# Editing a nanobody against an ArsR family regulator

The target is an ArsR family DNA-binding transcriptional regulator from Rhodobacterales.

Target sequence: MTTRIDTAPEDTETDAVFAALAHTSRRRMLDHVRDTPGITVGALAAKFDTSRITVLNHLSVLTDAGLILSEKDGRTRKLFLNAAPMHAIQRRWIDAYGAYWAEQTLTLKDLAEAAFYSSNKDQTS

Starting nanobody, numbered sequentially along the chain: QVQLVESGGGLVQAGGSLRLSCAASGSDYRIKIFGWYRQAPGKQRELVAAINKYGFTDYADSVKGRFTLSRDNAKNTVYLQMNSLKPEDTAVYYCNVDMDEQYWGQGTQVTVSS

Folding the sequences together gives this model.
Amino acid sequence: MTTRIDTAPEDTETDAVFAALAHTSRRRMLDHVRDTPGITVGALAAKFDTSRITVLNHLSVLTDAGLILSEKDGRTRKLFLNAAPMHAIQRRWIDAYGAYWAEQTLTLKDLAEAAFYSSNKDQTS
Amino acid sequence: QVQLVESGGGLVQAGGSLRLSCAASGSDYRIKIFGWYRQAPGKQRELVAAINKYGFTDYADSVKGRFTLSRDNAKNTVYLQMNSLKPEDTAVYYCNVDMDEQYWGQGTQVTVSS
């Protein structure tokens, strides 16, 4: 029986990231946190023309998705962007598409031999 | 069916402190947001402070630095520590939960004398 220890990505975690990003205000909140690391909740809320309670709900969604980290500093909380979930999506979907297209191009031409030789370099022993 | 019980109000001299609490009961679900509102005679009810499930808080400008909101998720209870009280803080303080449903407590009177 073959063990599949590396074949189950965190699809629930990925779904939460995409759901969190599927809202204009939440994307703007991430932009502000990226541009001002350590921005307080109050300062962030002041940038939006919606209720402050709505902002707190959006922050809960972003934090559930792992996109925002917080640090308590006395009576306030400072917010920081966690880029790791988006970076994982980039590596899985965008970077992999780039490699896929490069291999398809080399396969369609004699350059496919160049790709095979490059991939076999570590197996010259 | 959530029931809210506010407590901790009273009469205090200016510069004094009070601690309000709001306990939620009657539901198994975790409260997403607690809010404290206040209403002085002849004025509209205004948001004083709110806190989400991660402890993220936001305060009205008039109370920043003087009031601190915290919550105990295990008890479904929120606490409003009010320091450096001023006569203009005199109002009935109401606890509210969740944005989509209007669950309000009965209110607790806070009176700050000169």

All structures and binding effects described here are computed predictions, not laboratory measurements.

## Tyr54 to Leu

Changing binder Tyr54 to Leu gives a large predicted loss, so the starting design remains the incumbent, the best design so far. In CDR2, the tyrosine rests against target Ser60, Thr63 and Asp64 and hydrogen-bonds to Asp64. Leucine offers neither a flat ring nor a hydroxyl, which may explain the loss, although the mutant cannot be placed reliably on the target.

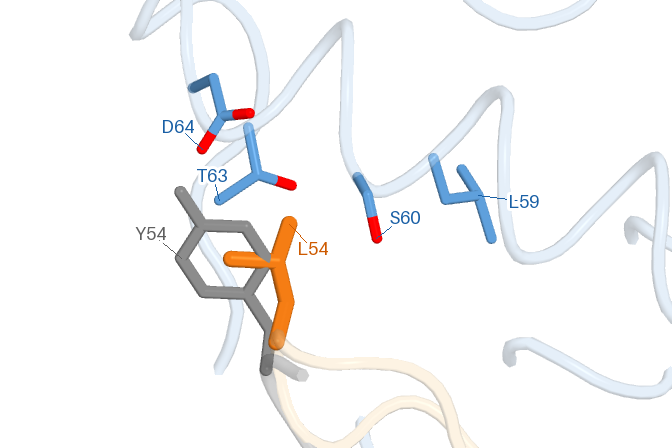
Tyr54 to Leu overlaid on the incumbent's pose, with the old side chain gray, the new one orange, and target Leu59, Ser60, Thr63 and Asp64 blue. Dashes in these pictures mark polar contacts in a single prediction; the description keeps to bonds found in a majority of the models.

## Gly55 to Glu

The Gly55 to Glu mutant is predicted to bind better and becomes the incumbent. Glycine at this CDR2 position only grazes target Arg77, whereas glutamate forms a salt bridge with it. The gain probably comes from placing a negative charge within reach of a positive one, at a site with no existing side chain to give up.

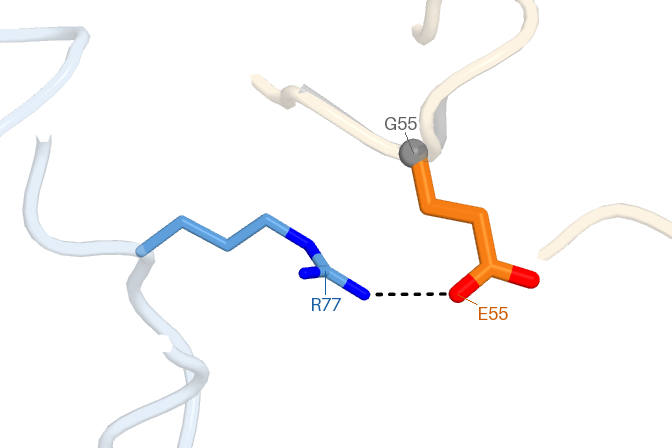
Gly55 to Glu beside target Arg77.

## Asn52 to Lys

Predicted affinity falls sharply with Asn52 to Lys in CDR2, and the edit is dropped. The asparagine hydrogen-bonds to target Ser60 and to the backbone of target Leu56, while the mutant yields no dependable complex. Hydrogen bonds are sensitive to distance and angle, so a long, charged lysine is probably a poor substitute for the short amide.

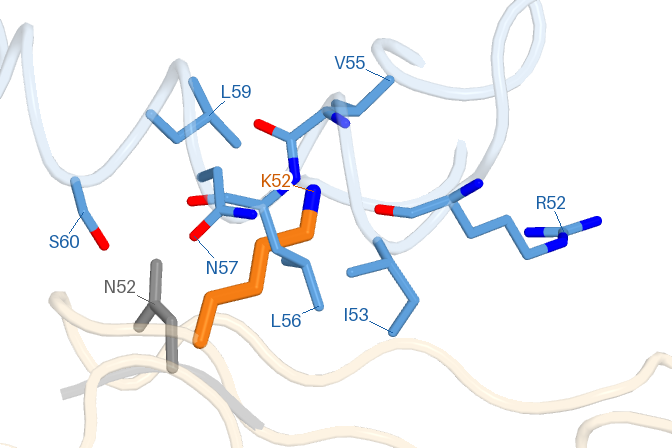
Asn52 to Lys overlaid on the incumbent's pose, near target Leu56, Asn57 and Ser60.

## Ile33 to Trp

Ile33 to Trp, in CDR1, scores far below the incumbent and is discarded. Isoleucine nestles against target Ile53, Leu56 and Asn57, a largely nonpolar stretch of helix. With tryptophan, the binding geometry becomes uncertain. Its rings are hydrophobic too, but may be too bulky for this space.

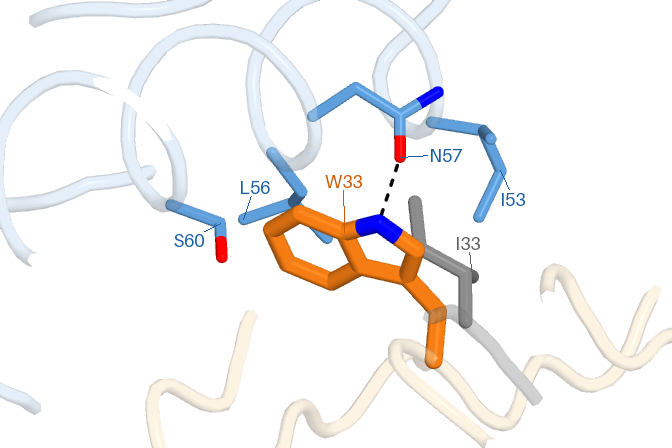
Ile33 to Trp with target Ile53, Leu56, Asn57 and Ser60.

## Phe56 to Tyr

Phe56 to Tyr brings a predicted gain and joins Glu55 in the incumbent. This CDR2 ring keeps its contacts with target Val41, Leu59, Ser70, Arg77 and Leu79, and now also touches and hydrogen-bonds to target Thr63. The likely benefit is that the added hydroxyl reaches a polar neighbor while preserving the existing packing.

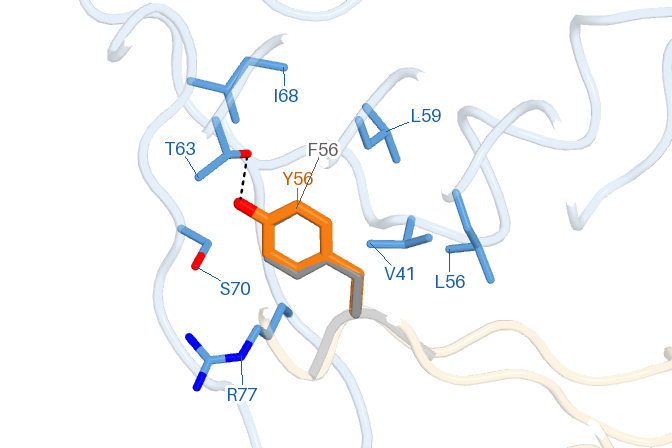
Phe56 to Tyr among target Val41, Leu59, Thr63, Ser70 and Arg77.

## Lys32 to Asn

In CDR1, Lys32 to Asn is predicted to strengthen binding, and it is carried forward. Lysine makes only a glancing contact with target Asn57. Asparagine hydrogen-bonds to that residue and to target Ser60. A compact amide can both donate and accept hydrogen bonds, which seems to suit these neutral polar groups.

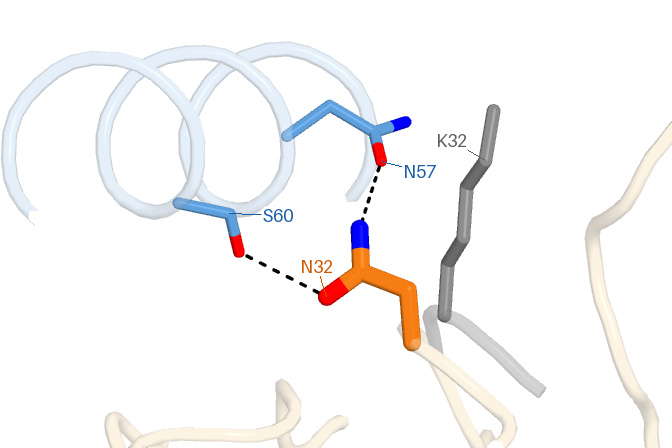
Lys32 to Asn facing target Asn57 and Ser60.

## Asn52 to Ser

The Asn52 to Ser mutant is predicted to bind worse, so asparagine stays. The hydrogen bonds to target Leu56 and Ser60 give way to a faint contact with Ser60. Elsewhere, binder Ile33 loses its packing against target Asn57, as does binder Leu47 against target Arg52. Serine is polar but apparently too short to make the same bonds.

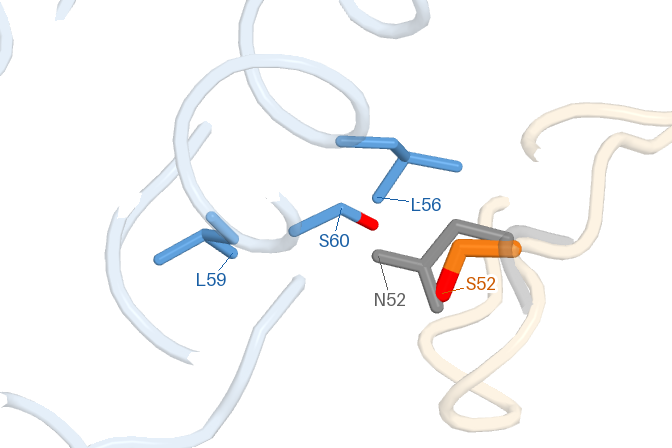
Asn52 to Ser near target Leu56, Leu59 and Ser60.

## Tyr54 to Lys

Tyr54 to Lys is predicted to weaken binding greatly and is set aside. In the incumbent, the tyrosine retains its contacts with target Ser60, Thr63 and Asp64, and its backbone hydrogen-bonds to target Arg77. Lysine could in principle pair with Asp64, yet no convincing bound arrangement emerges. An opposite charge apparently cannot replace the ring and hydroxyl.

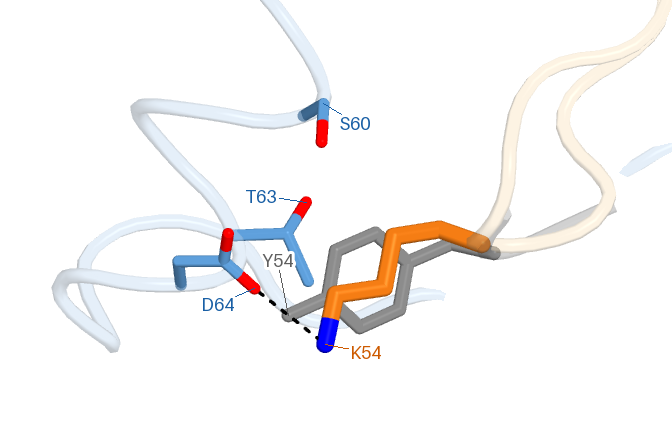
Tyr54 to Lys with target Ser60, Thr63 and Asp64.

## Tyr54 to Asn

With Tyr54 to Asn, predicted affinity falls and the incumbent holds. Asparagine keeps only the packing against target Thr63, losing the hydrogen bonds to target Asp64 and Arg77. Binder Asn52 also loses its bond to target Ser60. This suggests that tyrosine's broad surface and polar tip work together, and may help seat its neighbors.

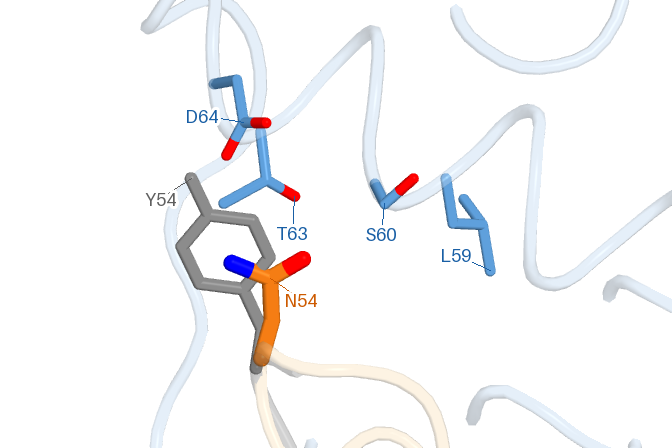
Tyr54 to Asn alongside target Leu59, Ser60, Thr63 and Asp64.

## Asp58 to Leu

Asp58 to Leu, in CDR2, scores above the incumbent and is kept. Aspartate lies against target Arg52 and forms a salt bridge with it. Leucine gives up the bridge but still touches Arg52, and adds target Val41, Ala45, Val55 and Leu56. Covering this hydrophobic patch appears to be worth more than the charge pair, so a salt bridge is best judged together with its surroundings.

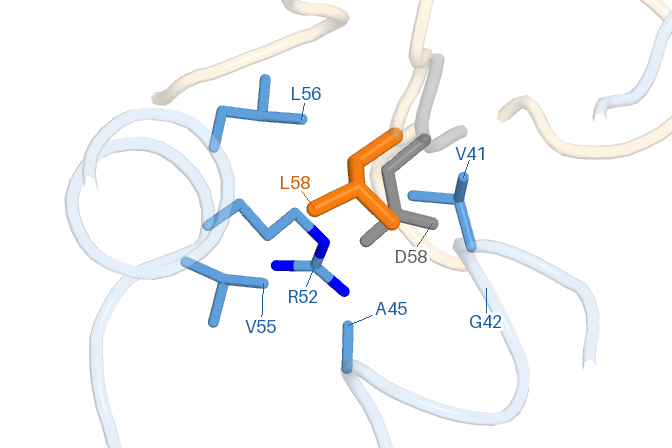
Asp58 to Leu among target Val41, Ala45, Arg52, Val55 and Leu56.

## Tyr56 to Gly

A predicted loss follows Tyr56 to Gly, and tyrosine is retained. Glycine merely brushes target Val41, Leu56 and Arg77, without the ring's broad packing or its hydrogen bond to target Thr63. Removing the side chain probably leaves the nonpolar surface around target Leu59 and Leu79 uncovered.

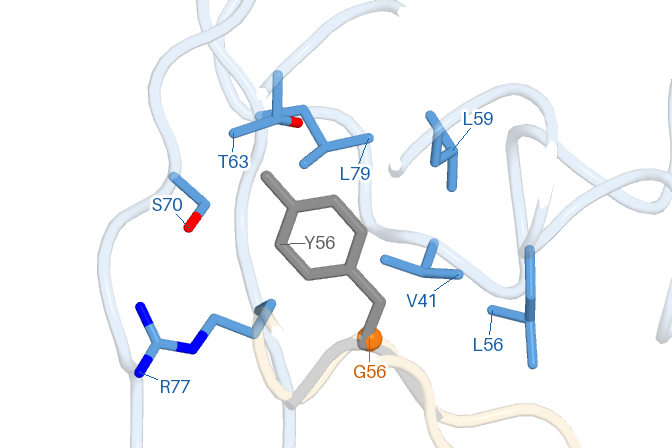
Tyr56 to Gly with target Val41, Leu56, Leu59, Thr63, Arg77 and Leu79.

## Ala50 to Leu

The CDR2 mutant Ala50 to Leu is predicted to bind much worse and is rejected. Alanine sits just within reach of target Ile53 and Leu56. Leucine presses against both and against target Arg52, while binder Leu58 loses contact with target Val55. These contacts alone do not explain so large a loss, though the extra bulk may wedge the surfaces apart.

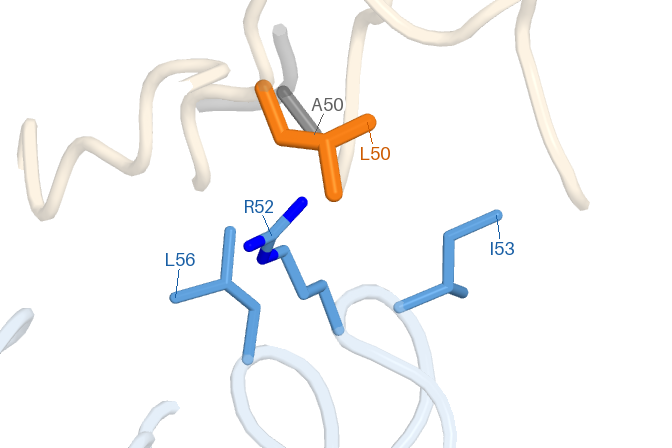
Ala50 to Leu next to target Arg52, Ile53 and Leu56.

## Ile33 to Thr

Ile33 to Thr scores below the incumbent, which stays in place. Threonine still meets target Ile53 and gains a hydrogen bond to target Asn57, but lacks isoleucine's packing against target Leu56 and Asn57. Binder Leu58 also parts from target Val55. The new bond does not seem to repay the lost nonpolar contact.

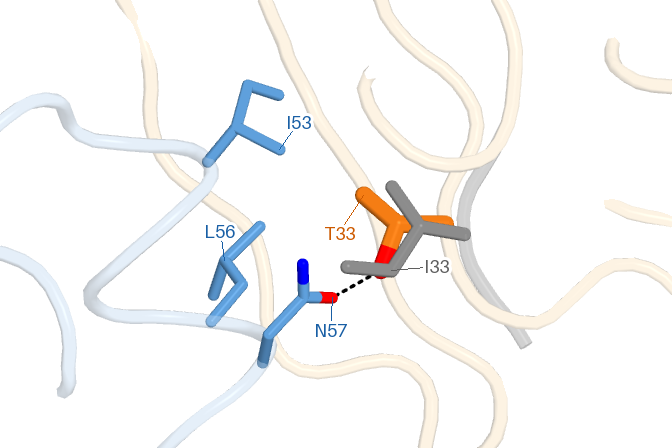
Ile33 to Thr facing target Ile53, Leu56 and Asn57.

## Tyr56 to Met

Predicted affinity is about unchanged by Tyr56 to Met, so the incumbent keeps tyrosine. Methionine holds on to target Val41, Leu59 and Leu79 but drops the contacts with target Thr63, Ser70 and Arg77. Neither the ring nor its hydrogen bond therefore looks essential. A flexible side chain may compensate by fitting the hydrophobic residues more closely.

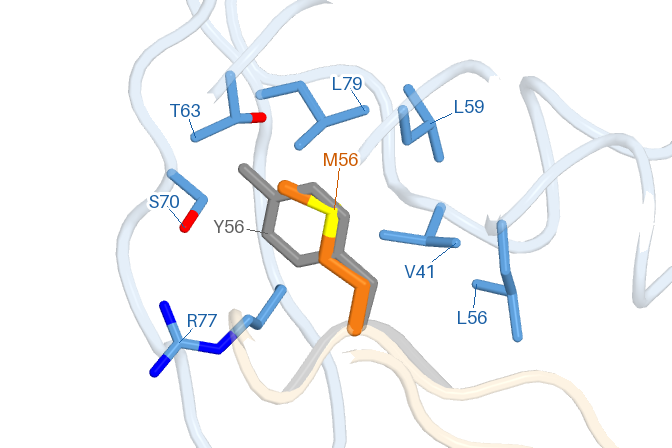
Tyr56 to Met among target Val41, Leu59, Thr63, Ser70, Arg77 and Leu79.

## Tyr59 to Phe

Tyr59 to Phe scores roughly level with the incumbent and is not adopted. This CDR2 position hydrogen-bonds to target Arg52 through its own backbone, before and after the edit. That bond does not use the hydroxyl, which is probably why removing it matters little.

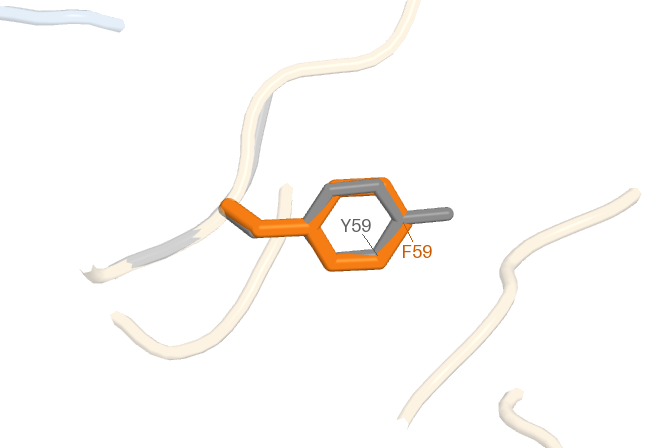
Tyr59 to Phe, with no target residue near enough to be drawn.

## Asn52 to Gln

Asn52 to Gln produces a large predicted loss, leaving the incumbent unchanged. Asparagine bonds to target Ser60 and the Leu56 backbone, whereas glutamine, with the same amide one carbon farther out, gives no trustworthy placement. Taken with the lysine and serine mutants, this suggests that the site demands a particular reach as well as polarity.

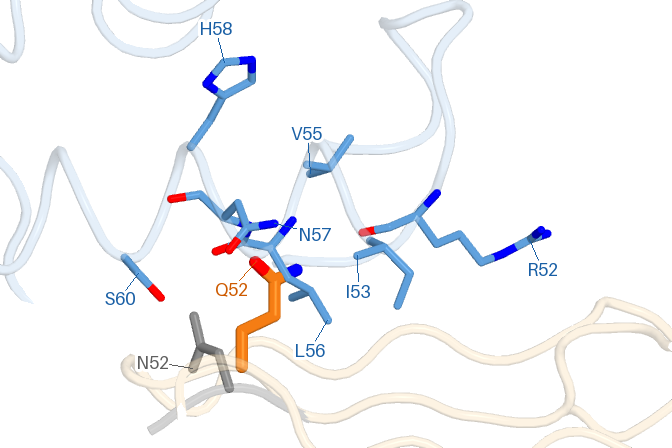
Asn52 to Gln overlaid on the incumbent's pose, near target Ile53, Leu56, Asn57 and Ser60.

## Leu58 to Arg

Predicted affinity falls steeply with Leu58 to Arg, so leucine remains. It covers target Val41, Ala45, Arg52, Val55 and Leu56, while the mutant's position on the target is unresolved. Arginine would bring a charge to a mostly hydrophobic patch, and a positive one beside target Arg52. Either could contribute to the loss.

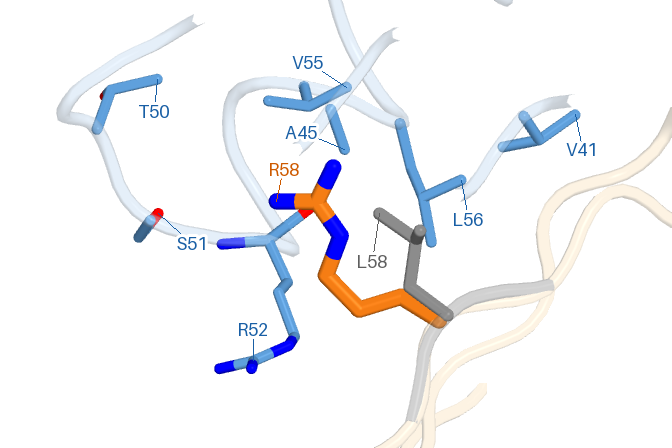
Leu58 to Arg overlaid on the incumbent's pose, with target Val41, Ala45, Arg52, Val55 and Leu56.

## Ile33 to Ser

Ile33 to Ser is predicted to weaken binding severely and is not kept. Serine hydrogen-bonds to target Asn57 but provides none of isoleucine's packing. Binder Leu58 also loses target Val55, and the backbone of binder Tyr59 no longer bonds to target Arg52. The decline from isoleucine through threonine to serine suggests a need for nonpolar bulk, within the size limit that tryptophan implies.

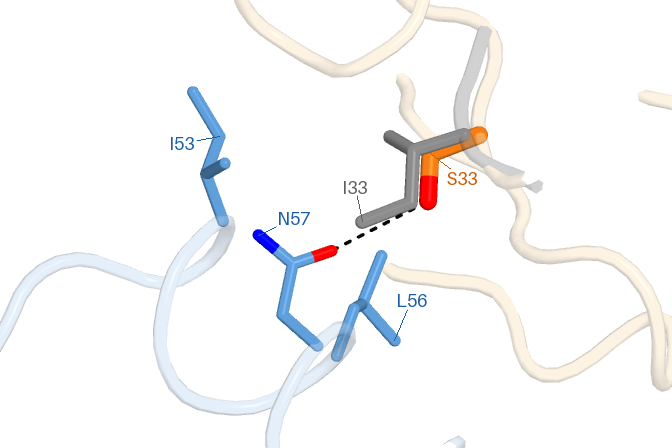
Ile33 to Ser beside target Ile53, Leu56 and Asn57.

## Tyr59 to His

The Tyr59 to His mutant is predicted to bind about as well as the incumbent, which is retained. Histidine preserves the backbone hydrogen bond to target Arg52, as phenylalanine does. The choice of ring seems unimportant where the main chain makes the contact.

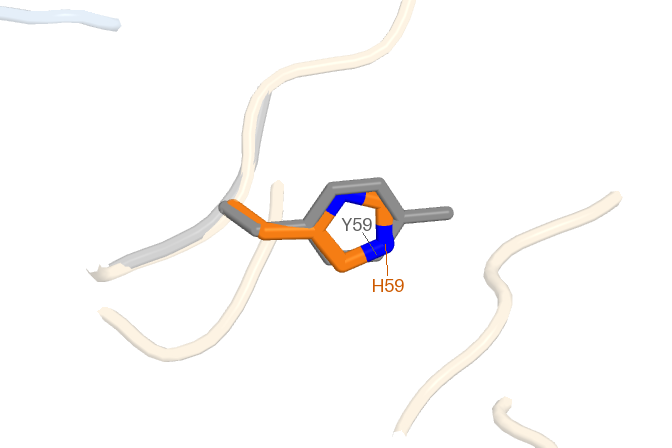
Tyr59 to His, with no target residue close enough to appear.

## The final design and what the target wants

The best design combines Lys32 to Asn, Gly55 to Glu, Phe56 to Tyr and Asp58 to Leu. It is predicted to bind far better than the starting nanobody, and its interface is modelled with confidence.

Final sequence: QVQLVESGGGLVQAGGSLRLSCAASGSDYRINIFGWYRQAPGKQRELVAAINKYEYTLYADSVKGRFTLSRDNAKNTVYLQMNSLKPEDTAVYYCNVDMDEQYWGQGTQVTVSS

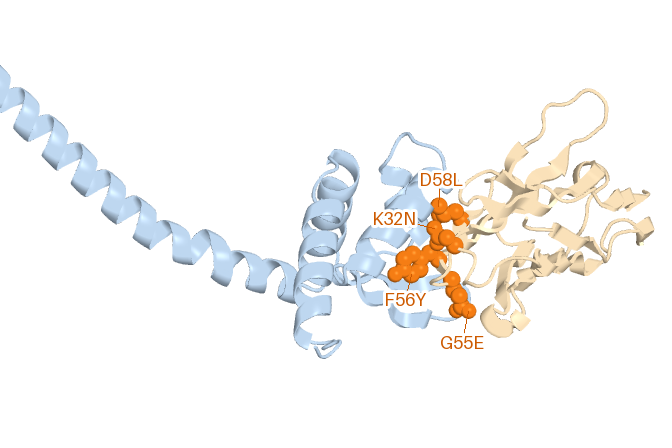
The whole final complex, with the target pale blue, the binder pale orange and the side chains that differ from the start as orange spheres.

The predictions favor an interface carried by CDR2, with support from CDR1. Its nonpolar contacts call for a medium-sized hydrophobe at binder position 33 against target Ile53 and Leu56, and leucine at binder position 58 over the patch around target Val41 and Val55. At binder position 56, tyrosine or methionine covers target Val41, Leu59 and Leu79.

The favored polar contacts pair binder Asn32 with target Asn57 and Ser60, binder Asn52 with target Ser60 and the Leu56 backbone, binder Tyr54 with target Asp64, and binder Glu55 with target Arg77. Binder position 59 contributes through its backbone and accepts each ring tried. Binder Lys53 and the framework residues Leu47 and Thr68 contact target Asp64, Arg52 and Arg75, respectively, but no mutant tests their importance.

On the binder, the predictions argue against extra bulk at positions 33 and 50, small polar residues at 33, a longer or shorter side chain at 52, loss of the tyrosine at 54, removal of the side chain at 56, and charge at 58.